# Reshaping a nanobody against a ParB/Sulfiredoxin domain

How can a nanobody grip a surface where charged and greasy side chains lie side by side? This site on a ParB/Sulfiredoxin domain-containing protein from Bacteroidota mixes arginines and carboxylates with aromatic and aliphatic groups, spread across helices, strands and loops. A binder has to cover the nonpolar parts without leaving buried polar groups unpaired.

Target sequence: MKLQKANSEIFEKRINYYKEKSLTELQSIIPKWAYDSNSDRILDTTLHPSAEEYFIFLVETKKLIQISELHEVNPDILFTGDKLNDGRVATILHRWDNNQFIDPPTVEIFDRDKSKLCFSDGRHRSKTNYLLGHKKMPIAIHRTQIKNISKLLELTPV

Starting nanobody: QVQLVESGGGLVQAGGSLRLSCAASESLSDRYSMGWFRQAPGPEREFVATISGYRGIRYYRNSVKGRFTISRDNAKNTVYLQMNNMKPEDTAVYYCAADDGGEATFVEFYQYWGQGTQVTVSS

Predicted starting complex, target first:
Amino acid sequence: MKLQKANSEIFEKRINYYKEKSLTELQSIIPKWAYDSNSDRILDTTLHPSAEEYFIFLVETKKLIQISELHEVNPDILFTGDKLNDGRVATILHRWDNNQFIDPPTVEIFDRDKSKLCFSDGRHRSKTNYLLGHKKMPIAIHRTQIKNISKLLELTPV
Amino acid sequence: QVQLVESGGGLVQAGGSLRLSCAASESLSDRYSMGWFRQAPGPEREFVATISGYRGIRYYRNSVKGRFTISRDNAKNTVYLQMNNMKPEDTAVYYCAADDGGEATFVEFYQYWGQGTQVTVSS
């Protein structure tokens, strides 16, 4: 058993392709989100926690970023020079650029500061959406956290 | 070097059950996302189920939700996939994977992979 070197090569190729693009070129790539409520089609790879436990809402991207704990993810710089960050950002861009849908981020109340949110999944998707200037985005929220999160962030059902 | 070792694959009749295990060779912190991807005959490896690293949020491919259950024992550095009510379309090589702080469902983000274990569901 061994580490997958092919993922490193995929990251390098995608970083090289997207890092050289202007912001205007990157902004022409339109996010495509895989969620169920209003789509005629569901992607084979649309994956969420149990549908009975999680619900999708549209939120303001800027507000989501402002009140979220992002840890090491820098919300002000798209390509930071760090291969892990840059590879993930480039892969998100690659998927959208190729008409592929991506699951909404999963968001919850931050344990260490209940006035903030955090991501169990989707920090790079969220910062990419934000830095490309897209005003709204979907998020998935566990049914038990909807009331508390709605106090921090306006939630629009989808 | 982190090594992942799958076990529990095999042949099962439709409607049957299997349990896959994946042991990590060293302690992976609970911040790692871990889970299972599968490759049927064909070109692409697909997401099956993962557990996120921070809160243990469980993600399932829609076609397996309600039939498969992922769990993790951090003390044993092992992730499990309980597969119930199996169908012929579940036939694939199942790969264990782990990623440090990544996106839970993106196959491209997973850094560590097992060798795979064959699961075959006969009708």

All structures and binding effects here are computed, and none comes from an experiment. Residues are numbered sequentially along each chain, without an antibody numbering scheme.

At the start, the nanobody's CDR3 lies against the target's helical residues Phe11, Arg88, Thr91 and Arg95, while CDR2 reaches the target's strand residues Thr106, Glu108, Ser120 and Asp121. Each mutant carries one or more swaps in the nanobody and is compared with the reference, the best design up to that point.

## S52T and F109G

Pairing S52T in CDR2 with F109G in CDR3 increases predicted affinity. The binder's Phe109 packs against target Phe11, Arg88 and Thr91; glycine gives up that packing and hydrogen-bonds to Arg88 through its backbone. Binder Thr52, like the serine before it, only grazes the target, while binder Tyr59 gains a hydrogen bond to target Asp121. Removing the ring may let CDR3 settle differently, though neither swap is tested alone. This mutant becomes the reference.

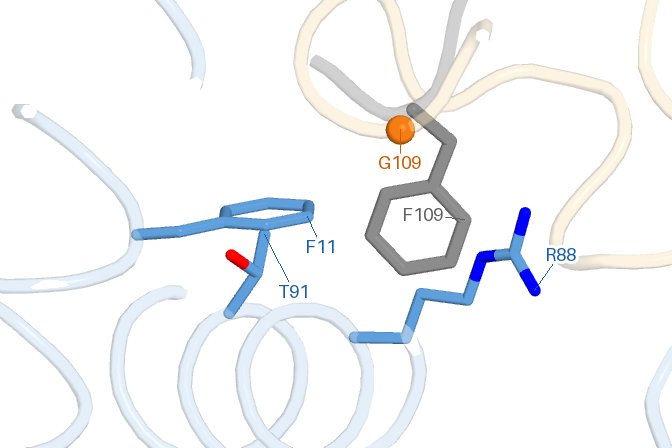
F109G beside target Phe11, Arg88 and Thr91, with the old side chain in gray, the new one in orange and target residues in blue. The close-ups each come from a single predicted structure, whose polar contacts are dashed; the text goes by what most predictions agree on, which may be fewer bonds.

## F106I

With F106I alone, predicted affinity increases. The CDR3 phenylalanine rests on target Thr91, Ile92 and Arg95, whereas isoleucine sits against Phe11, Arg88 and Thr91, the patch that binder Phe109 originally covered. A compact, branched side chain seems to suit this helical surface. Binder Thr105 also gains hydrogen bonds to target Arg95, although binder Glu108 loses its salt bridge there. Ile106 is carried forward.

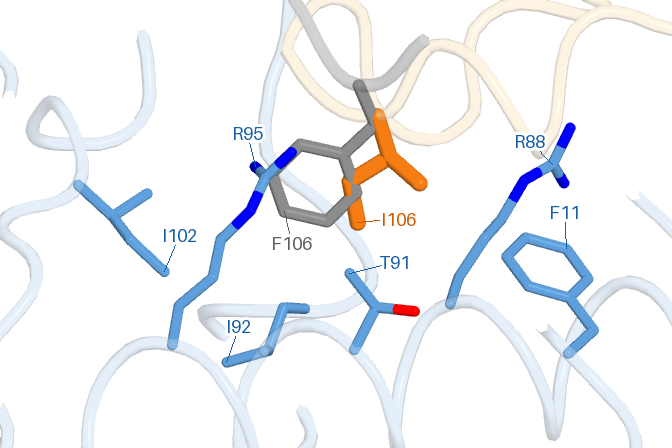
F106I among target Phe11, Arg88, Thr91, Ile92 and Arg95.

## Y54T

Predicted affinity decreases with Y54T in CDR2. The binder's tyrosine hydrogen-bonds to target His71 and packs on target Glu108, Cys118 and Phe119. Threonine is too short to replace these contacts and merely brushes target Asp111. In this version of the loop, the lost coverage appears to go uncompensated, and the reference stands.

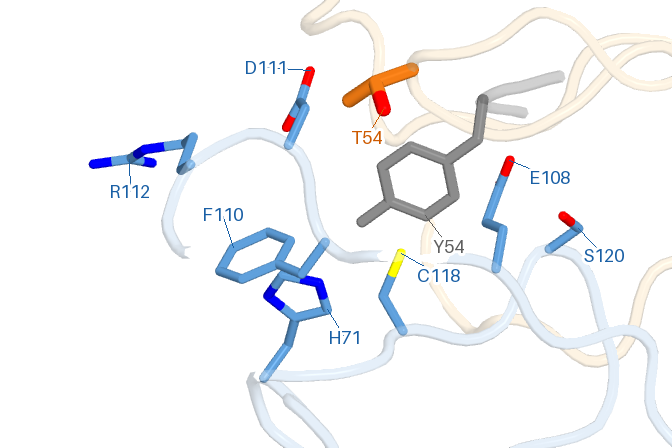
Y54T near target His71, Glu108, Asp111 and Cys118.

## T105Y and G109A

Two CDR3 swaps, T105Y and G109A, together decrease predicted affinity. Binder Tyr105 packs on target Arg95, Ile102 and Arg125, but gives up the threonine's hydrogen bonds to Arg95. Binder Ala109 touches target Phe11 and Arg88 while losing glycine's backbone bond to Arg88. Both trade hydrogen bonds for packing, possibly a poor exchange beside arginines. Neither is kept.

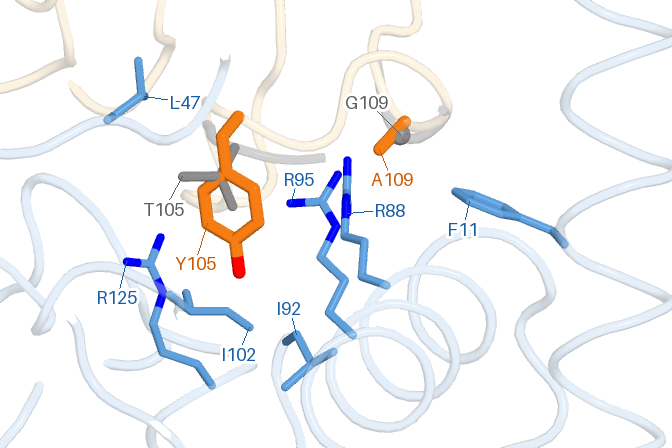
T105Y and G109A with target Phe11, Arg88, Arg95, Ile102 and Arg125.

## R31Q and G109R

Combining R31Q in CDR1 with G109R decreases predicted affinity sharply, and the mutant has no reliable modelled pose. In the reference, binder Arg31 leans on target His71, near the like-charged Arg123, and binder Gly109 bonds to target Arg88. An arginine at 109 would bring bulk and positive charge next to Arg88, a plausible but unconfirmed cause. The pair is dropped.

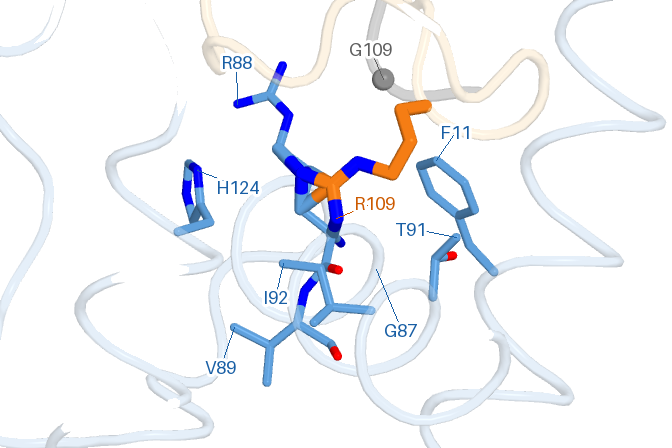
G109R with target Phe11, Arg88 and Thr91.

## R55G

R55G leaves predicted affinity essentially unchanged. The CDR2 arginine packs on target Glu108, His142 and Gln145 and makes a backbone hydrogen bond to that glutamate. Glycine keeps the bond, and neighboring binder residue 54 gains a backbone bond to target Ser120. The long side chain apparently adds little on balance. The reference retains Arg55.

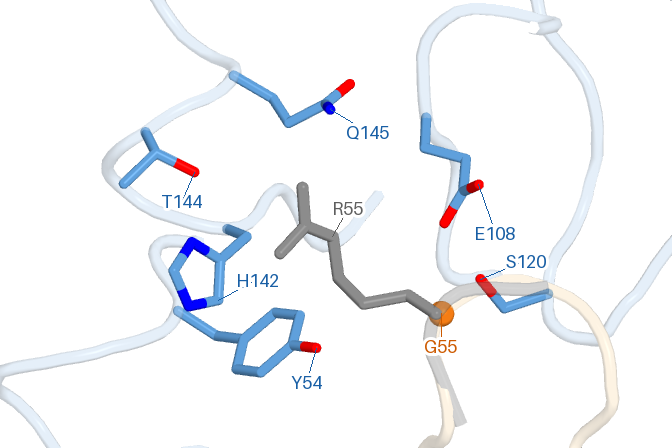
R55G near target Glu108, His142 and Gln145.

## Y54W and G102S

A steep decrease in predicted affinity follows Y54W with G102S. Tryptophan at binder position 54 finds no stable contact, forfeiting the tyrosine's hold on target His71 and the strand. In CDR3, Gly102 only skims the target, whereas serine bonds to target Gly122 and His124 and packs on Arg123; binder Gly101, however, loses its backbone bond to Arg123. The larger ring may not fit, or serine may disturb the turn. Both are discarded.

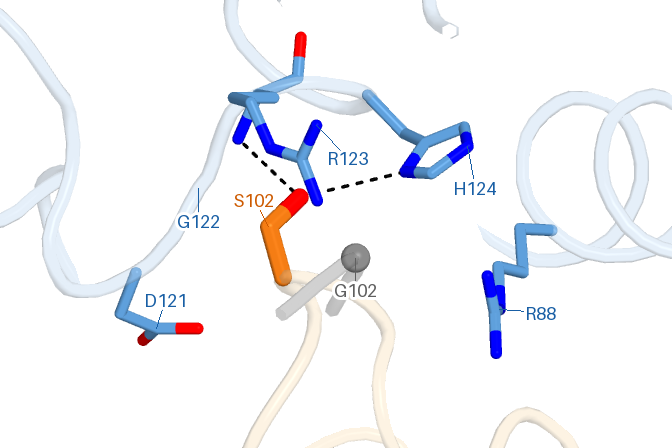
G102S beside target Asp121, Gly122, Arg123 and His124.

## Y59A and Y110R

The mutant carrying Y59A and Y110R shows a large decrease in predicted affinity and cannot be placed with confidence. Binder Tyr59, in CDR2, packs on target Leu47 and hydrogen-bonds to Asp121, roles that alanine is poorly equipped to fill. Binder Tyr110 has no lasting target contact, so suspicion falls on position 59, though the added charge could matter too. The reference is unchanged.

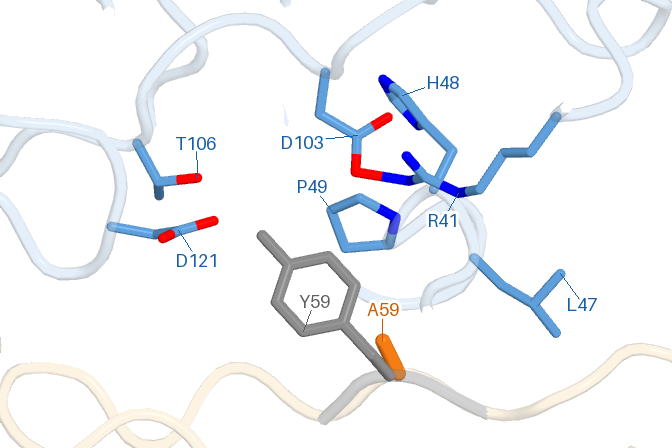
Y59A, laid onto the reference pose, with target Leu47, Pro49, Asp103 and Asp121.

## Y54T, R55G and V107I

When Y54T and R55G come together with V107I, predicted affinity increases. Binder Thr54 gives up the tyrosine's contacts but now packs on target Ser120, as does binder Ile57. Binder Gly55 only lightly touches the strand, and Ile107 in CDR3 grazes target Asn7 just as valine does.

Alone, Y54T decreases predicted affinity and R55G is neutral, so context matters. Shrinking both neighbors may let CDR2 nestle against the strand, although a contribution from V107I cannot be excluded. All three enter the reference.

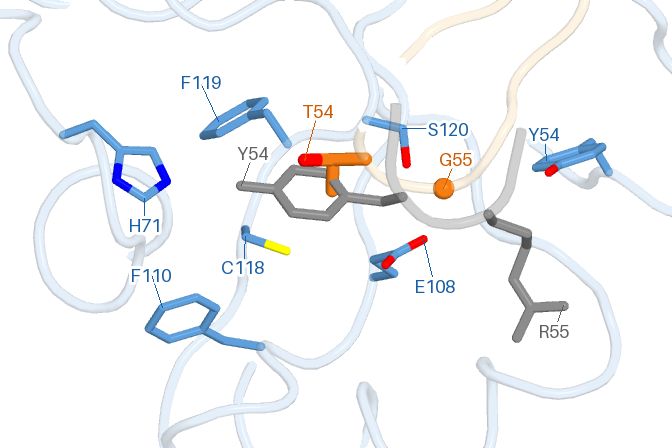
Y54T and R55G with target His71, Glu108, Cys118, Phe119 and Ser120.

## I57Y and G101I

I57Y plus G101I yields an increase in predicted affinity. In CDR2, Ile57 packs on the target's Tyr54, Thr106 and Ser120; tyrosine leaves Ser120 and extends to Pro49 and Ala51. In CDR3, Ile101 adds packing on target His71 and Arg123, and its backbone bond goes to Arg88 rather than Arg123. Binder Thr54 and Gly55 gain backbone bonds to the strand, while binder Asp100 loses a salt bridge to Arg88. Broader nonpolar coverage probably helps, though the credit cannot be divided. Both swaps are adopted.

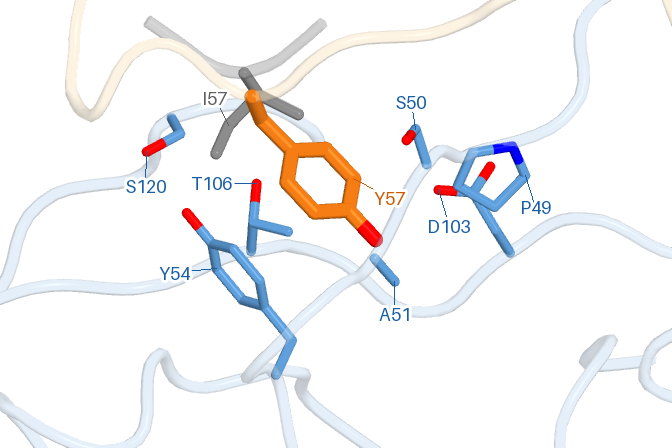
I57Y against target Pro49, Ala51, Tyr54 and Thr106.

## R31K and Y57W

Predicted affinity decreases markedly with R31K and Y57W. Binder Arg31 now forms a salt bridge with target Glu72, which lysine scarcely reaches. Binder Trp57 leaves target Pro49, Ala51 and Thr106 for Glu108, Ser120 and His142, making hydrogen bonds to the first two. Meanwhile, binder Thr54 and Arg58 lose their backbone bonds to target Ser120 and Ser50, respectively. The new contacts may come at the cost of displacing CDR2. The reference stays.

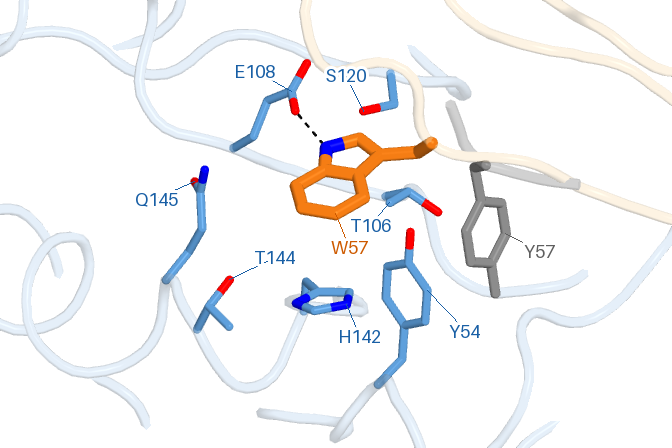
Y57W with target Tyr54, Thr106, Glu108, Ser120 and His142.

## Y59M

On its own, Y59M causes a large decrease in predicted affinity, leaving the pose uncertain. In this reference, binder Tyr59 packs along target Leu47, His48 and Pro49 and hydrogen-bonds to target Asp103 and Asp121. Methionine is hydrophobic but has neither a flat ring nor a hydroxyl, which suggests that greasiness alone is insufficient here. Tyrosine remains.

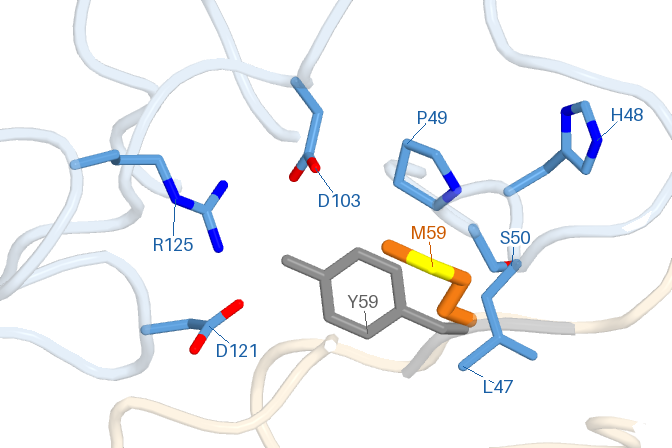
Y59M, overlaid on the reference pose, with target Leu47, His48, Pro49, Asp103 and Asp121.

## Y59S and D99L

Y59S together with D99L strongly decreases predicted affinity. Binder Ser59 has a hydroxyl but lacks the reach, and keeps only the contact with target Leu47. Binder Arg58 and Tyr60 also lose their backbone pairing with target Ser50 and His48. In CDR3, leucine removes the salt bridge between binder Asp99 and target Arg88. Either loss could be costly, and neither swap is retained.

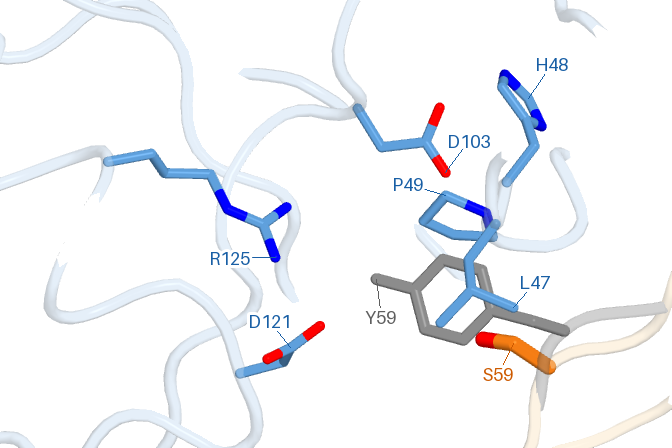
Y59S near target Leu47, His48, Pro49, Asp103 and Asp121.

## Q111Y

For Q111Y in CDR3, predicted affinity decreases greatly, and no dependable pose emerges. Binder Gln111 packs on target Leu84. An aromatic ring might seem a reasonable partner for leucine, and this one contact does not explain the result. The reference keeps glutamine.

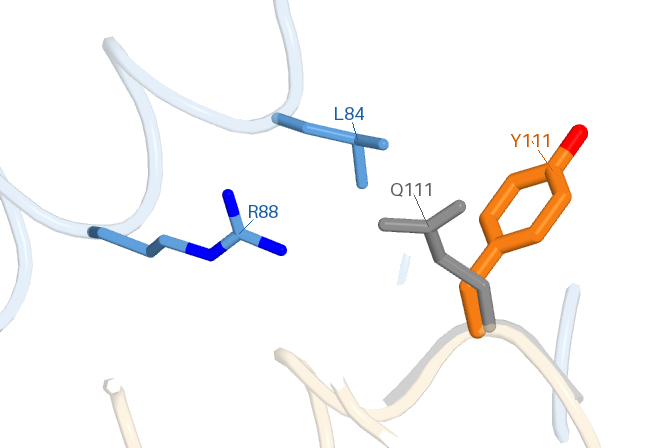
Q111Y, placed on the reference pose, beside target Leu84 and Arg88.

## A104Y and I106L

Introducing A104Y and I106L brings a major decrease in predicted affinity, with no trustworthy binding geometry. Binder Ala104 makes a backbone bond to target Asp121, and binder Ile106 covers target Phe11, Arg88 and Thr91. Tyrosine may crowd a close backbone approach, or leucine's different branching may fit the helices less well. The pair is set aside.

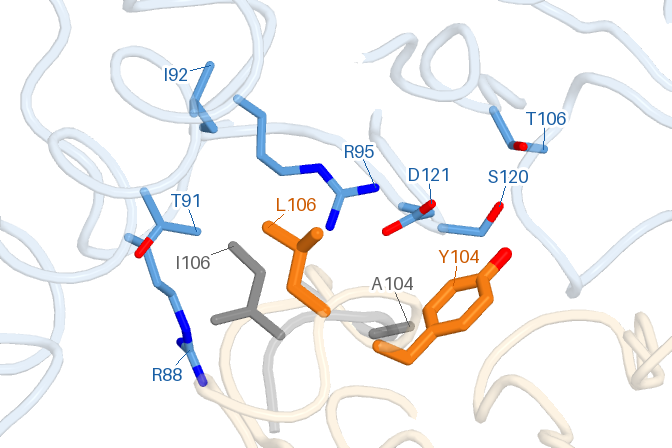
I106L and A104Y with target Arg88, Thr91, Ser120 and Asp121.

## I101Y and E103R

Predicted affinity decreases steeply for I101Y with E103R, and the model cannot settle on a pose. Binder Ile101 rests on target His71 and Arg123. Binder Glu103, despite lying near target Asp121, accepts hydrogen bonds from the backbone of target Arg123, His124 and Arg125 and forms a salt bridge with Arg125. Arginine cannot accept those bonds and reverses the charge, making it the likelier culprit, though the bulkier Tyr101 may contribute. Neither is carried forward.

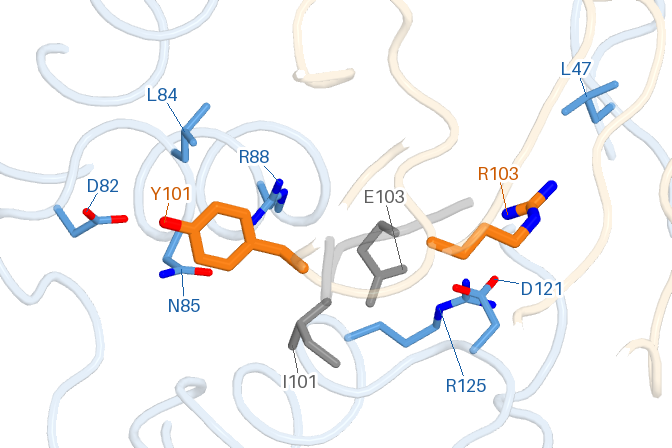
E103R and I101Y, superimposed on the reference pose, with target Leu84, Arg88, Asp121 and Arg125.

## T54S, I101P and I107P

The combination of T54S, I101P and I107P produces a large decrease in predicted affinity and no convincing pose. Binder Thr54 packs on target Glu108 and bonds to Ser120 through its backbone, Ile101 has its own backbone bond to target Arg88, and Ile107 hardly meets target Asn7. Serine removes a methyl group, while each proline removes a backbone NH and restricts the chain. CDR3 may be distorted, but the three effects cannot be separated. The reference holds.

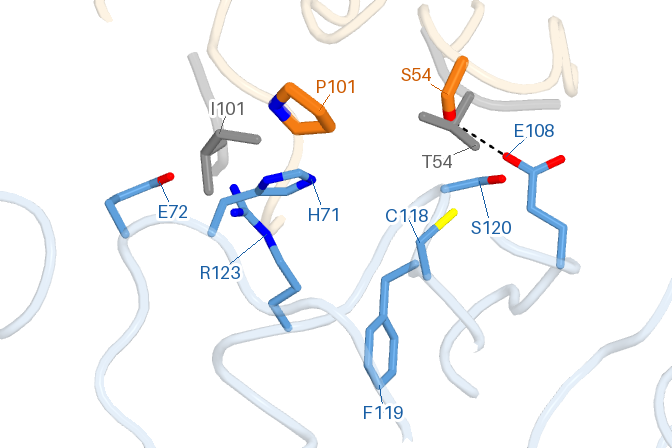
I101P and T54S with target His71, Glu108, Ser120 and Arg123.

## The resulting design

The best design overall is the reference established by I57Y and G101I. It carries S52T, Y54T, R55G, I57Y, G101I, F106I, V107I and F109G. Its predicted affinity is far higher than the starting nanobody's, and its interface is modelled with confidence.

Final nanobody: QVQLVESGGGLVQAGGSLRLSCAASESLSDRYSMGWFRQAPGPEREFVATITGTGGYRYYRNSVKGRFTISRDNAKNTVYLQMNNMKPEDTAVYYCAADDIGEATIIEGYQYWGQGTQVTVSS

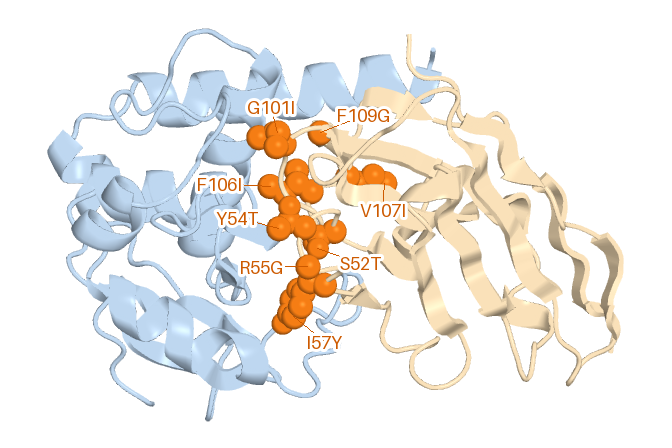
The whole final complex, with the target in pale blue, the binder in pale orange and side chains that differ from the start as orange spheres.

## What this target wants

In CDR2, the predictions favor tyrosine at binder position 59, where a ring lies along target Leu47 to Pro49 and hydrogen bonds reach two aspartates. Every mutant that replaces it fares much worse. Binder Tyr57 extends the packing, while small residues at 54 and 55, introduced together, accompany backbone bonding to the target strand.

In CDR3, they favor branched hydrophobic side chains at binder position 106, against target Phe11, Arg88 and Thr91, and, less certainly, at 101. The preferred design keeps binder Asp99 and Glu103 opposite target Arg88 and Arg125, Thr105 bonded to target Arg95, and small residues at 102, 104 and 109. In CDR1, Arg31 pairs with target Glu72.

The predictions argue against tyrosine at binder position 111. From combined swaps, they also caution against tryptophan at 54 or 57, positive charge at 103 or 109, and prolines at 101 and 107. Overall, they favor hydrophobic groups that fit their patch while preserving the backbone hydrogen bonds and charge pairs around it.